Client: The target is a bacterial DUF2442 domain-containing protein: MLEIKSATYIKDYQIELLFNNGEKKIVDLKNSLQGQIFLPLKDRAVFQSFKIKFNTIEWDNGADFAPEYLYELST

The starting nanobody, numbered sequentially, is: QVQLVESGGGVVQPGRSLRLSCAASGSTSSVVIMGWYRQAPGKQRELVASILSLSGRTNYADSVKGRFTISRDNSKNTMYLQMNSLKPEDTAVYYCYAKDLITRRADFPGNKEYWGQGTQVTVSS

Backbone model:
């Protein structure tokens, strides 16, 4: 199963992700911050506060993204 | 919103092949992942194979690696499972599934799972 091993903030809403298959990819989450739980993440300072929890990126308010979604969205 | 219909199951002898099909209809553009689960009598449902919608990245259970191949025909909105070198332990009901998967949060209304009704595969001599 896909897992996020590490994540590095790039700029704006872009994050570089290291997947458990060894691939490094960049995701742009600009258009993914829709829905009540994601709205606070539009603040760039809040967006940058993600951590790796449960093998994916997660924010303190409980927002996360599925690794499969991140993989399909990233380049 | 998404409807899945499996076909291709049956009774075969060990060592033979079957090809399962899963036709998808409805609002499929948001589906991130499709695949197959199976459930043998008295056992929990287990993942067999999956495929991502855009990249085509596949994942297989260890028990089927090298014998089973998952594929998609985007023009027919149909997914396939080619099952070669079948063994009696492959006997199960096979379910096609699809997921609109954005977050792992169970309470996110955009995350939806869709399942077919299943097709029986029986491998016996």
């Amino acid at each position: 199963m896909l897992e996020i091993k590490s994540a590095t903030y790039i700029k704006d809403y872009q994050i570089e992700l290291l997947f458990n298959n060894g691939e490094k990819k960049i995701v742009d989450l600009k258009n993914s911050l829709q829905g009540q739980i994601f709205l606070p993440l539009k603040d760039r300072a809040v967006f940058q506060s993600f951590k790796i929890k449960f093998n994916t990126i997660e924010w303190d308010n409980g927002a996360d993204f599925a690794p499969e979604y991140l993989y399909e969205l990233s380049t | 919103q998404v409807q899945l219909v499996e076909s291709g199951g049956g009774v075969v002898q060990p060592g033979r092949s079957l090809r399962l099909s899963c036709a998808a209809s409805g609002s499929t553009s948001s589906v991130v992942i499709m695949g197959w689960y199976r459930q043998a009598p008295g056992k929990q449902r287990e993942l067999v194979a999956s495929i991502l919608s855009l990249s085509g990245r596949t994942n297989y259970a260890d028990s089927v690696k090298g014998r089973f191949t998952i594929s998609r025909d985007n023009s027919k909105n149909t997914m396939y499972l080619q099952m070669n070198s079948l063994k009696p332990e492959d006997t199960a009901v096979y379910y096609c599934y699809a997921k609109d998967l954005i977050t792992r949060r169970a309470d996110f209304p955009g995350n939806k799972e869709y399942w077919g009704q299943g097709t029986q595969v029986t491998v016996s001599s």

Consultant: All structures and binding outcomes here are computed predictions, not measurements.

Client: In the binder's CDR3, T103 hydrogen-bonds to target D64, including its backbone. Is the T103V design predicted to bind more strongly?

Consultant: No, more weakly, and it has no reliable pose. Valine puts a methyl in place of the hydroxyl, probably costing those bonds. The starting design remains our reference, the best so far.

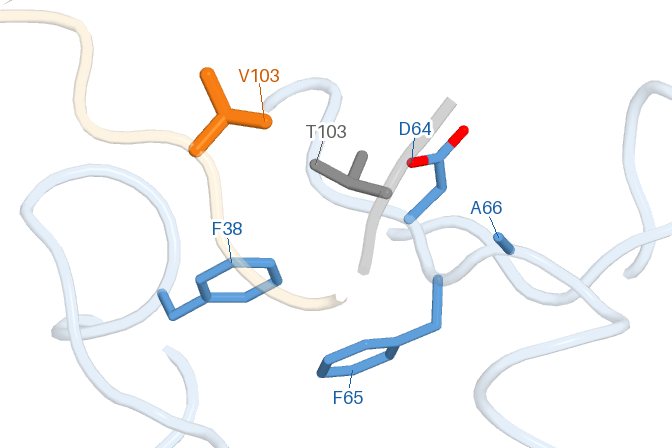
T103V overlaid on the earlier pose near target F38, D64, F65 and A66, with the old side chain gray, the new orange and the target blue. Each close-up shows one of several predicted models, with close polar atoms joined by dashes; only those that persist from model to model count as bonds in the text.

Client: Binder S30, in CDR1, has no consistent target contact. Is S30G a stronger predicted binder than the reference?

Consultant: No, weaker, with an uncertain placement. Glycine might loosen the loop, but the contacts offer no explanation. S30 stays.

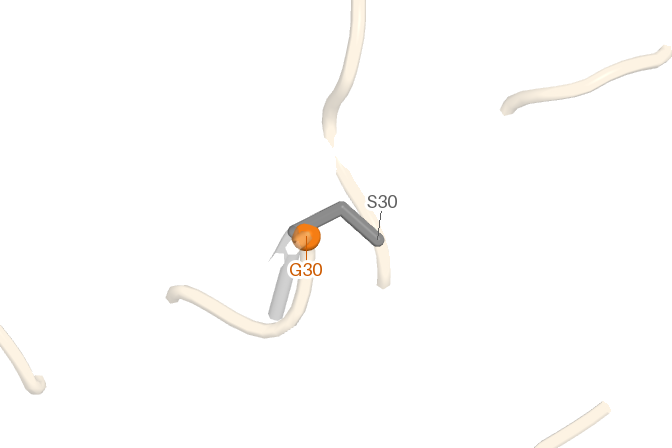
S30G overlaid on the earlier pose, with no target residue close enough to show.

Client: In CDR2, L52 rests against target E68, Y71 and E72. Could you check whether L52V gives the target a stronger partner?

Consultant: A weaker one, by prediction, and no convincing pose emerges. The shorter valine may not reach across that surface, so we keep leucine.

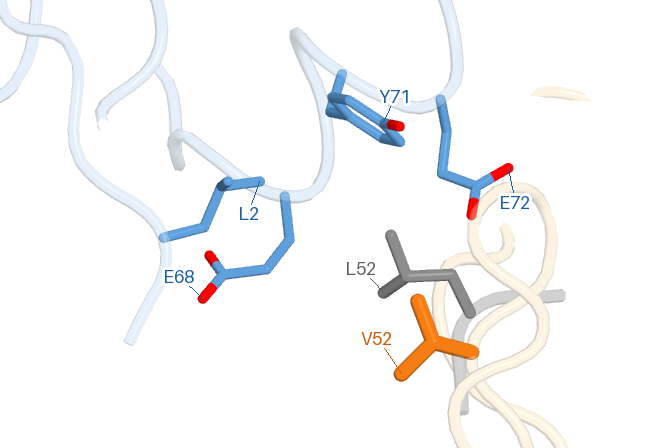
L52V with target L2, E68, Y71 and E72.

Client: L54, also in CDR2, hydrogen-bonds through its backbone to target E72. Is the L54K edit an improvement or a regression?

Consultant: A predicted improvement, and the new reference. Lysine keeps the backbone bond and also lies against E72. Its positive charge plausibly suits that acidic neighbor, although no salt bridge appears.

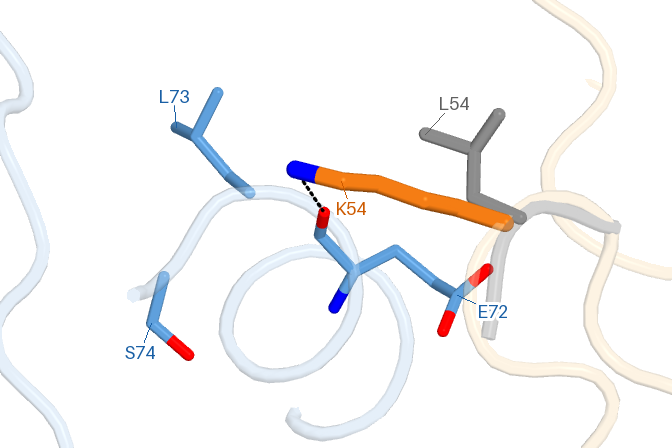
L54K with target E72, L73 and S74.

Client: R57, in CDR2, leans on target L2 and Y71. Is R57K likely to harm binding?

Consultant: No, it is likely neutral. Lysine touches the same pair, suggesting that arginine's particular charged tip is dispensable. The reference keeps R57.

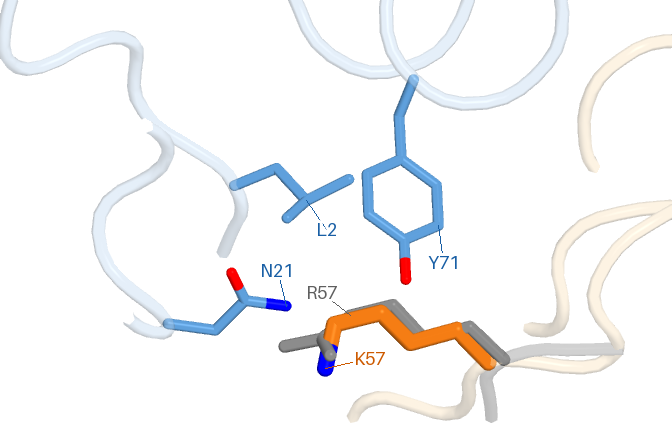
R57K with target L2, N21 and Y71.

Client: In this reference, binder L52 contacts target E68 and E72. Is the L52D design expected to be a stronger binder?

Consultant: No, far weaker, and it cannot be placed reliably. Aspartate would remove hydrophobic surface and put a negative charge beside two glutamates, a likely double penalty. L52 stays.

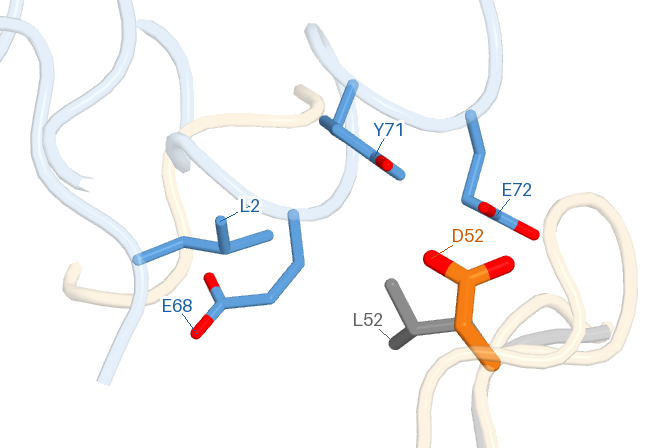
L52D overlaid on the earlier pose near target L2, E68, Y71 and E72.

Client: Back at binder R57, against target L2 and Y71, is R57Y a stronger predicted binder than the reference?

Consultant: Yes, stronger. Tyrosine has the same partners, but its ring probably fits a leucine and another aromatic better than a flexible, charged chain does. The reference now carries L54K and R57Y.

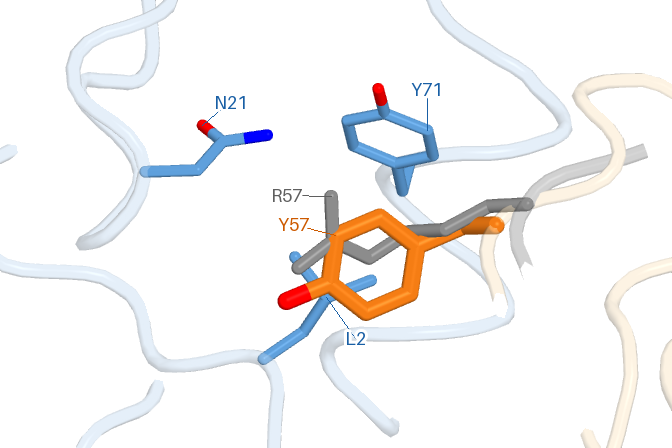
R57Y with target L2, N21 and Y71.

Client: Binder T103 still has its hydrogen bonds to target D64. Could you check whether T103L makes a stronger partner?

Consultant: The prediction is a weaker one. Leucine touches target F38 but loses the D64 bonds. Binder F108 also leaves F38, while binder R105 trades contact with target I37 for a salt bridge to target E58. The bulky replacement seems to disturb the loop, so it is dropped.

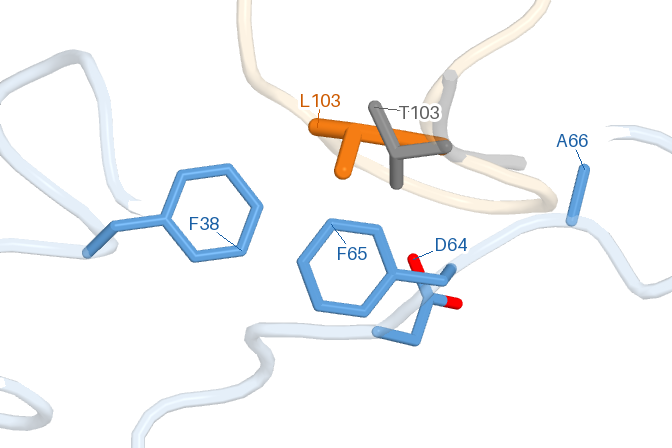
T103L with target F38, D64, F65 and A66.

Client: S55, in CDR2, touches target Y71 and hydrogen-bonds to E72 through both backbone and side chain. Is S55G an improvement or a regression?

Consultant: A predicted regression. Glycine holds no lasting target contact. Binder S53 and K54 gain hydrogen bonds to E72, and binder I33 meets target E68, but these apparently do not compensate. We keep serine.

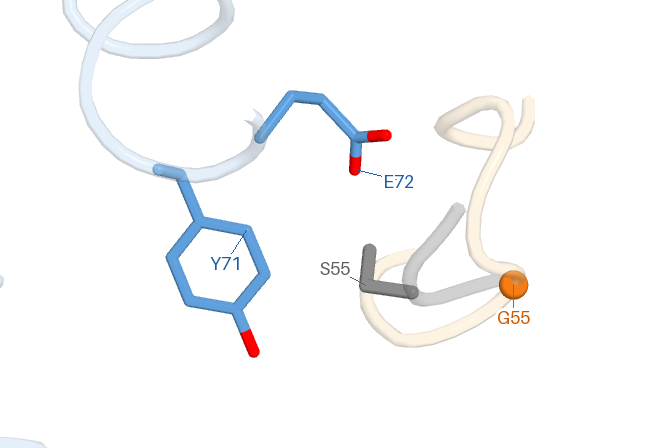
S55G with target Y71 and E72.

Client: Given those same contacts with target Y71 and E72, is S55D likely to be harmful?

Consultant: Yes, likely very harmful. Aspartate retains the Y71 contact and backbone bond, and gains a salt bridge to target K25. However, it loses the side-chain bond and brings negative charge close to E72, which probably outweighs the gain. Binder L101 also loses touch with target E68. S55 stays.

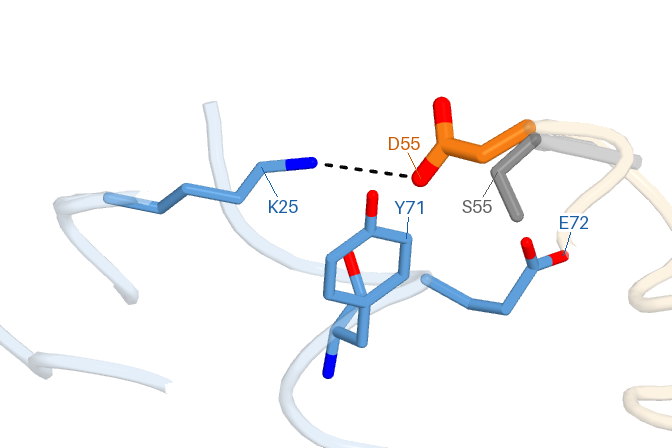
S55D with target K25, Y71 and E72.

Client: Binder K54 lies against target E72 and bonds to it through the backbone. Is the K54E design predicted to bind more strongly?

Consultant: No, more weakly, so lysine stays. Both contacts survive, which points to the reversed charge beside E72 as the likely cause.

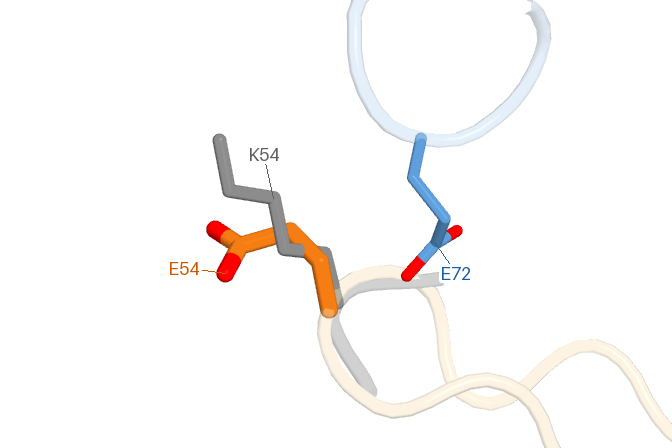
K54E with target E72.

Client: N59, in CDR2, only grazes target M1. Is N59S a stronger predicted binder than the reference?

Consultant: No, equivalent. Serine brushes M1 just as lightly, so little seems to depend on this swap. We retain N59.

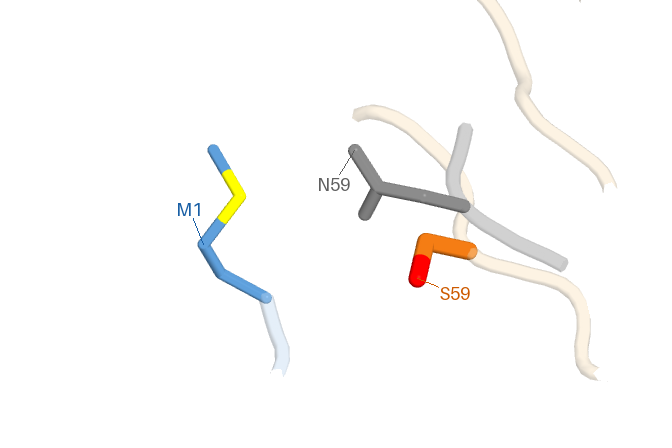
N59S with target M1.

Client: Binder K54 has its side-chain contact and backbone bond with target E72. Could you check whether K54A gives a stronger partner?

Consultant: A weaker one is predicted. The backbone bond persists and binder R104 picks up target T56, but alanine no longer rests on E72. Alongside the leucine and glutamate results, this suggests that both reach and positive charge help. K54 stays.

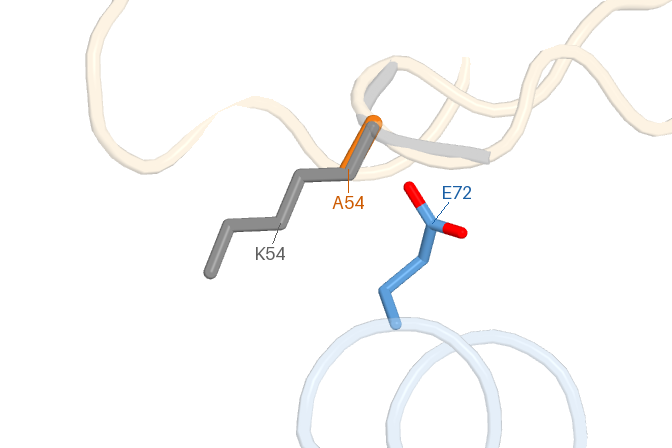
K54A with target E72.

Client: Binder S55 touches target Y71 and bonds twice to E72. Is the S55E edit an improvement or a regression?

Consultant: A large predicted regression, so it is set aside. Like aspartate, glutamate forms a salt bridge to target K25 and keeps the Y71 contact and backbone bond. All three replacements lose serine's side-chain bond to E72, and an acid in this acidic area probably adds to the cost.

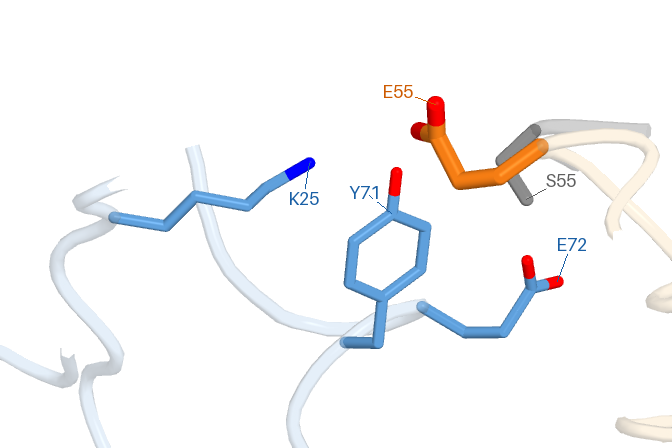
S55E with target K25, Y71 and E72.

Client: Binder T103 hydrogen-bonds to target D64 and its backbone. Is T103S likely to harm binding?

Consultant: No, it is likely beneficial, and joins L54K and R57Y in the reference. Serine keeps a hydrogen bond to D64, though not the one to its backbone, so the contacts alone do not explain the gain. The hydroxyl that valine and leucine lack seems important, and shedding threonine's methyl may ease the fit.

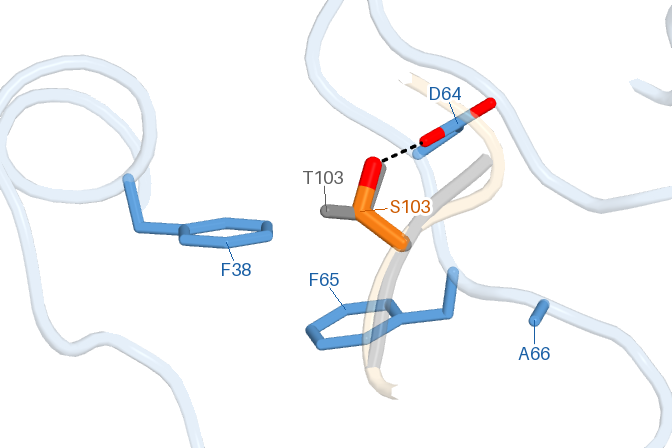
T103S with target F38, D64, F65 and A66.

Client: Binder S30 still lacks a regular target contact. On this reference, is the S30G design expected to be a stronger binder?

Consultant: No, it is predicted to bind about as well, and glycine makes no lasting contact either. The earlier penalty does not recur, so it may depend on the surrounding sequence or reflect uncertainty in the prediction. S30 stays.

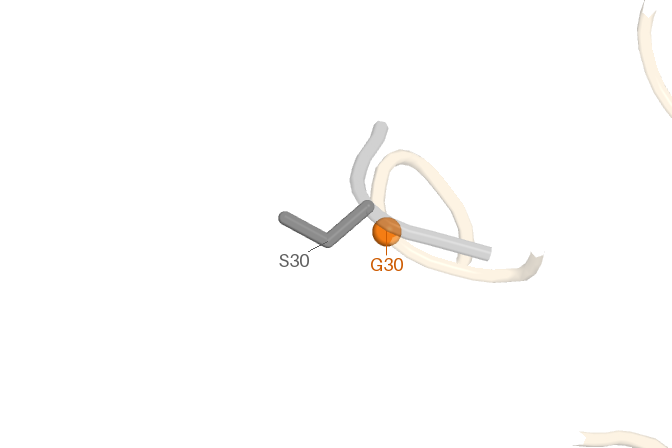
S30G, with no target residue close enough to show.

Client: Binder L52 sits against target E68, Y71 and E72. Is L52N a stronger predicted binder than the reference?

Consultant: No, far weaker, with no dependable pose, so leucine stays. Asparagine is uncharged, so repulsion alone is unlikely to explain this position. Taken with valine and aspartate, it suggests a need for leucine's length and hydrophobicity together.

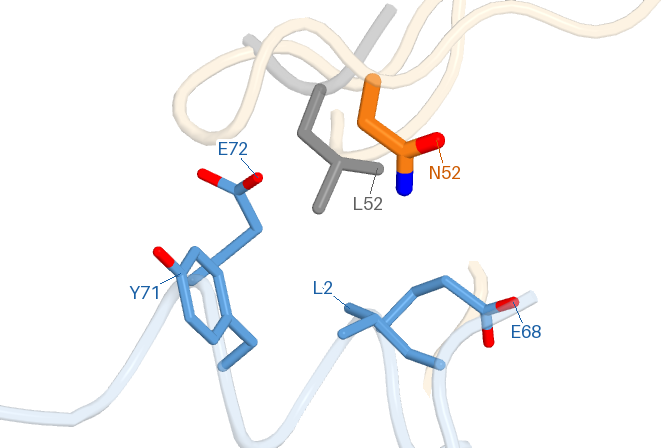
L52N with target L2, E68, Y71 and E72.

Client: Which design is best overall?

Consultant: The one carrying L54K, R57Y and T103S. It is predicted to bind far better than the start, with moderate confidence in the modelled interface. Its sequence is: QVQLVESGGGVVQPGRSLRLSCAASGSTSSVVIMGWYRQAPGKQRELVASILSKSGYTNYADSVKGRFTISRDNSKNTMYLQMNSLKPEDTAVYYCYAKDLISRRADFPGNKEYWGQGTQVTVSS

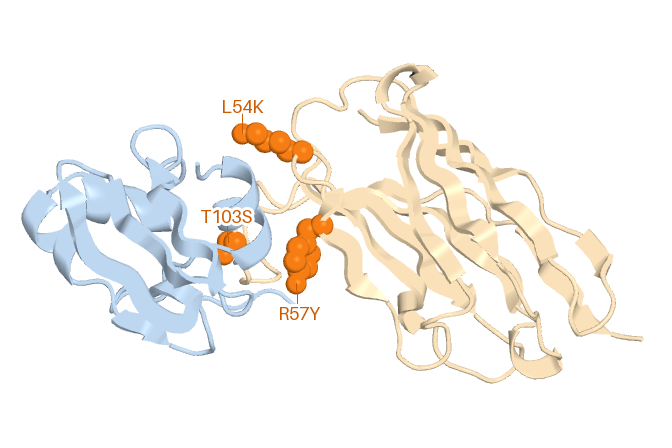
The final complex, with the target pale blue, the binder pale orange and the side chains that differ from the start as orange spheres.

Client: What does this target want from a binder?

Consultant: The predictions favor two main areas of contact. In the first, CDR2 meets the target's helical E68, Y71 and E72, along with L2. The preferred binder residues are hydrophobic leucine at 52, positively charged lysine at 54, a small hydroxyl-bearing serine at 55 and aromatic tyrosine at 57. The backbone at 53 through 55 hydrogen-bonds to target E72.

In the second, CDR3 meets the target around D64 to Y69, and a small hydroxyl side chain is favored at binder 103, serine over threonine. Binder I102 forms a backbone bond with target A66, R104 bonds to target F54 and D64, and R105 and F108 cover target I37 and F38. Binder L101 and CDR1's V32 add packing around target E68. These supporting positions were not edited, so their preferences are unknown.

The predictions argue against acids at binder 52, 54 or 55, even when a salt bridge to target K25 is available. They also disfavor shorter or polar residues at 52, trimming 54 to alanine or 55 to glycine, and replacing the hydroxyl at 103 with a hydrophobic group.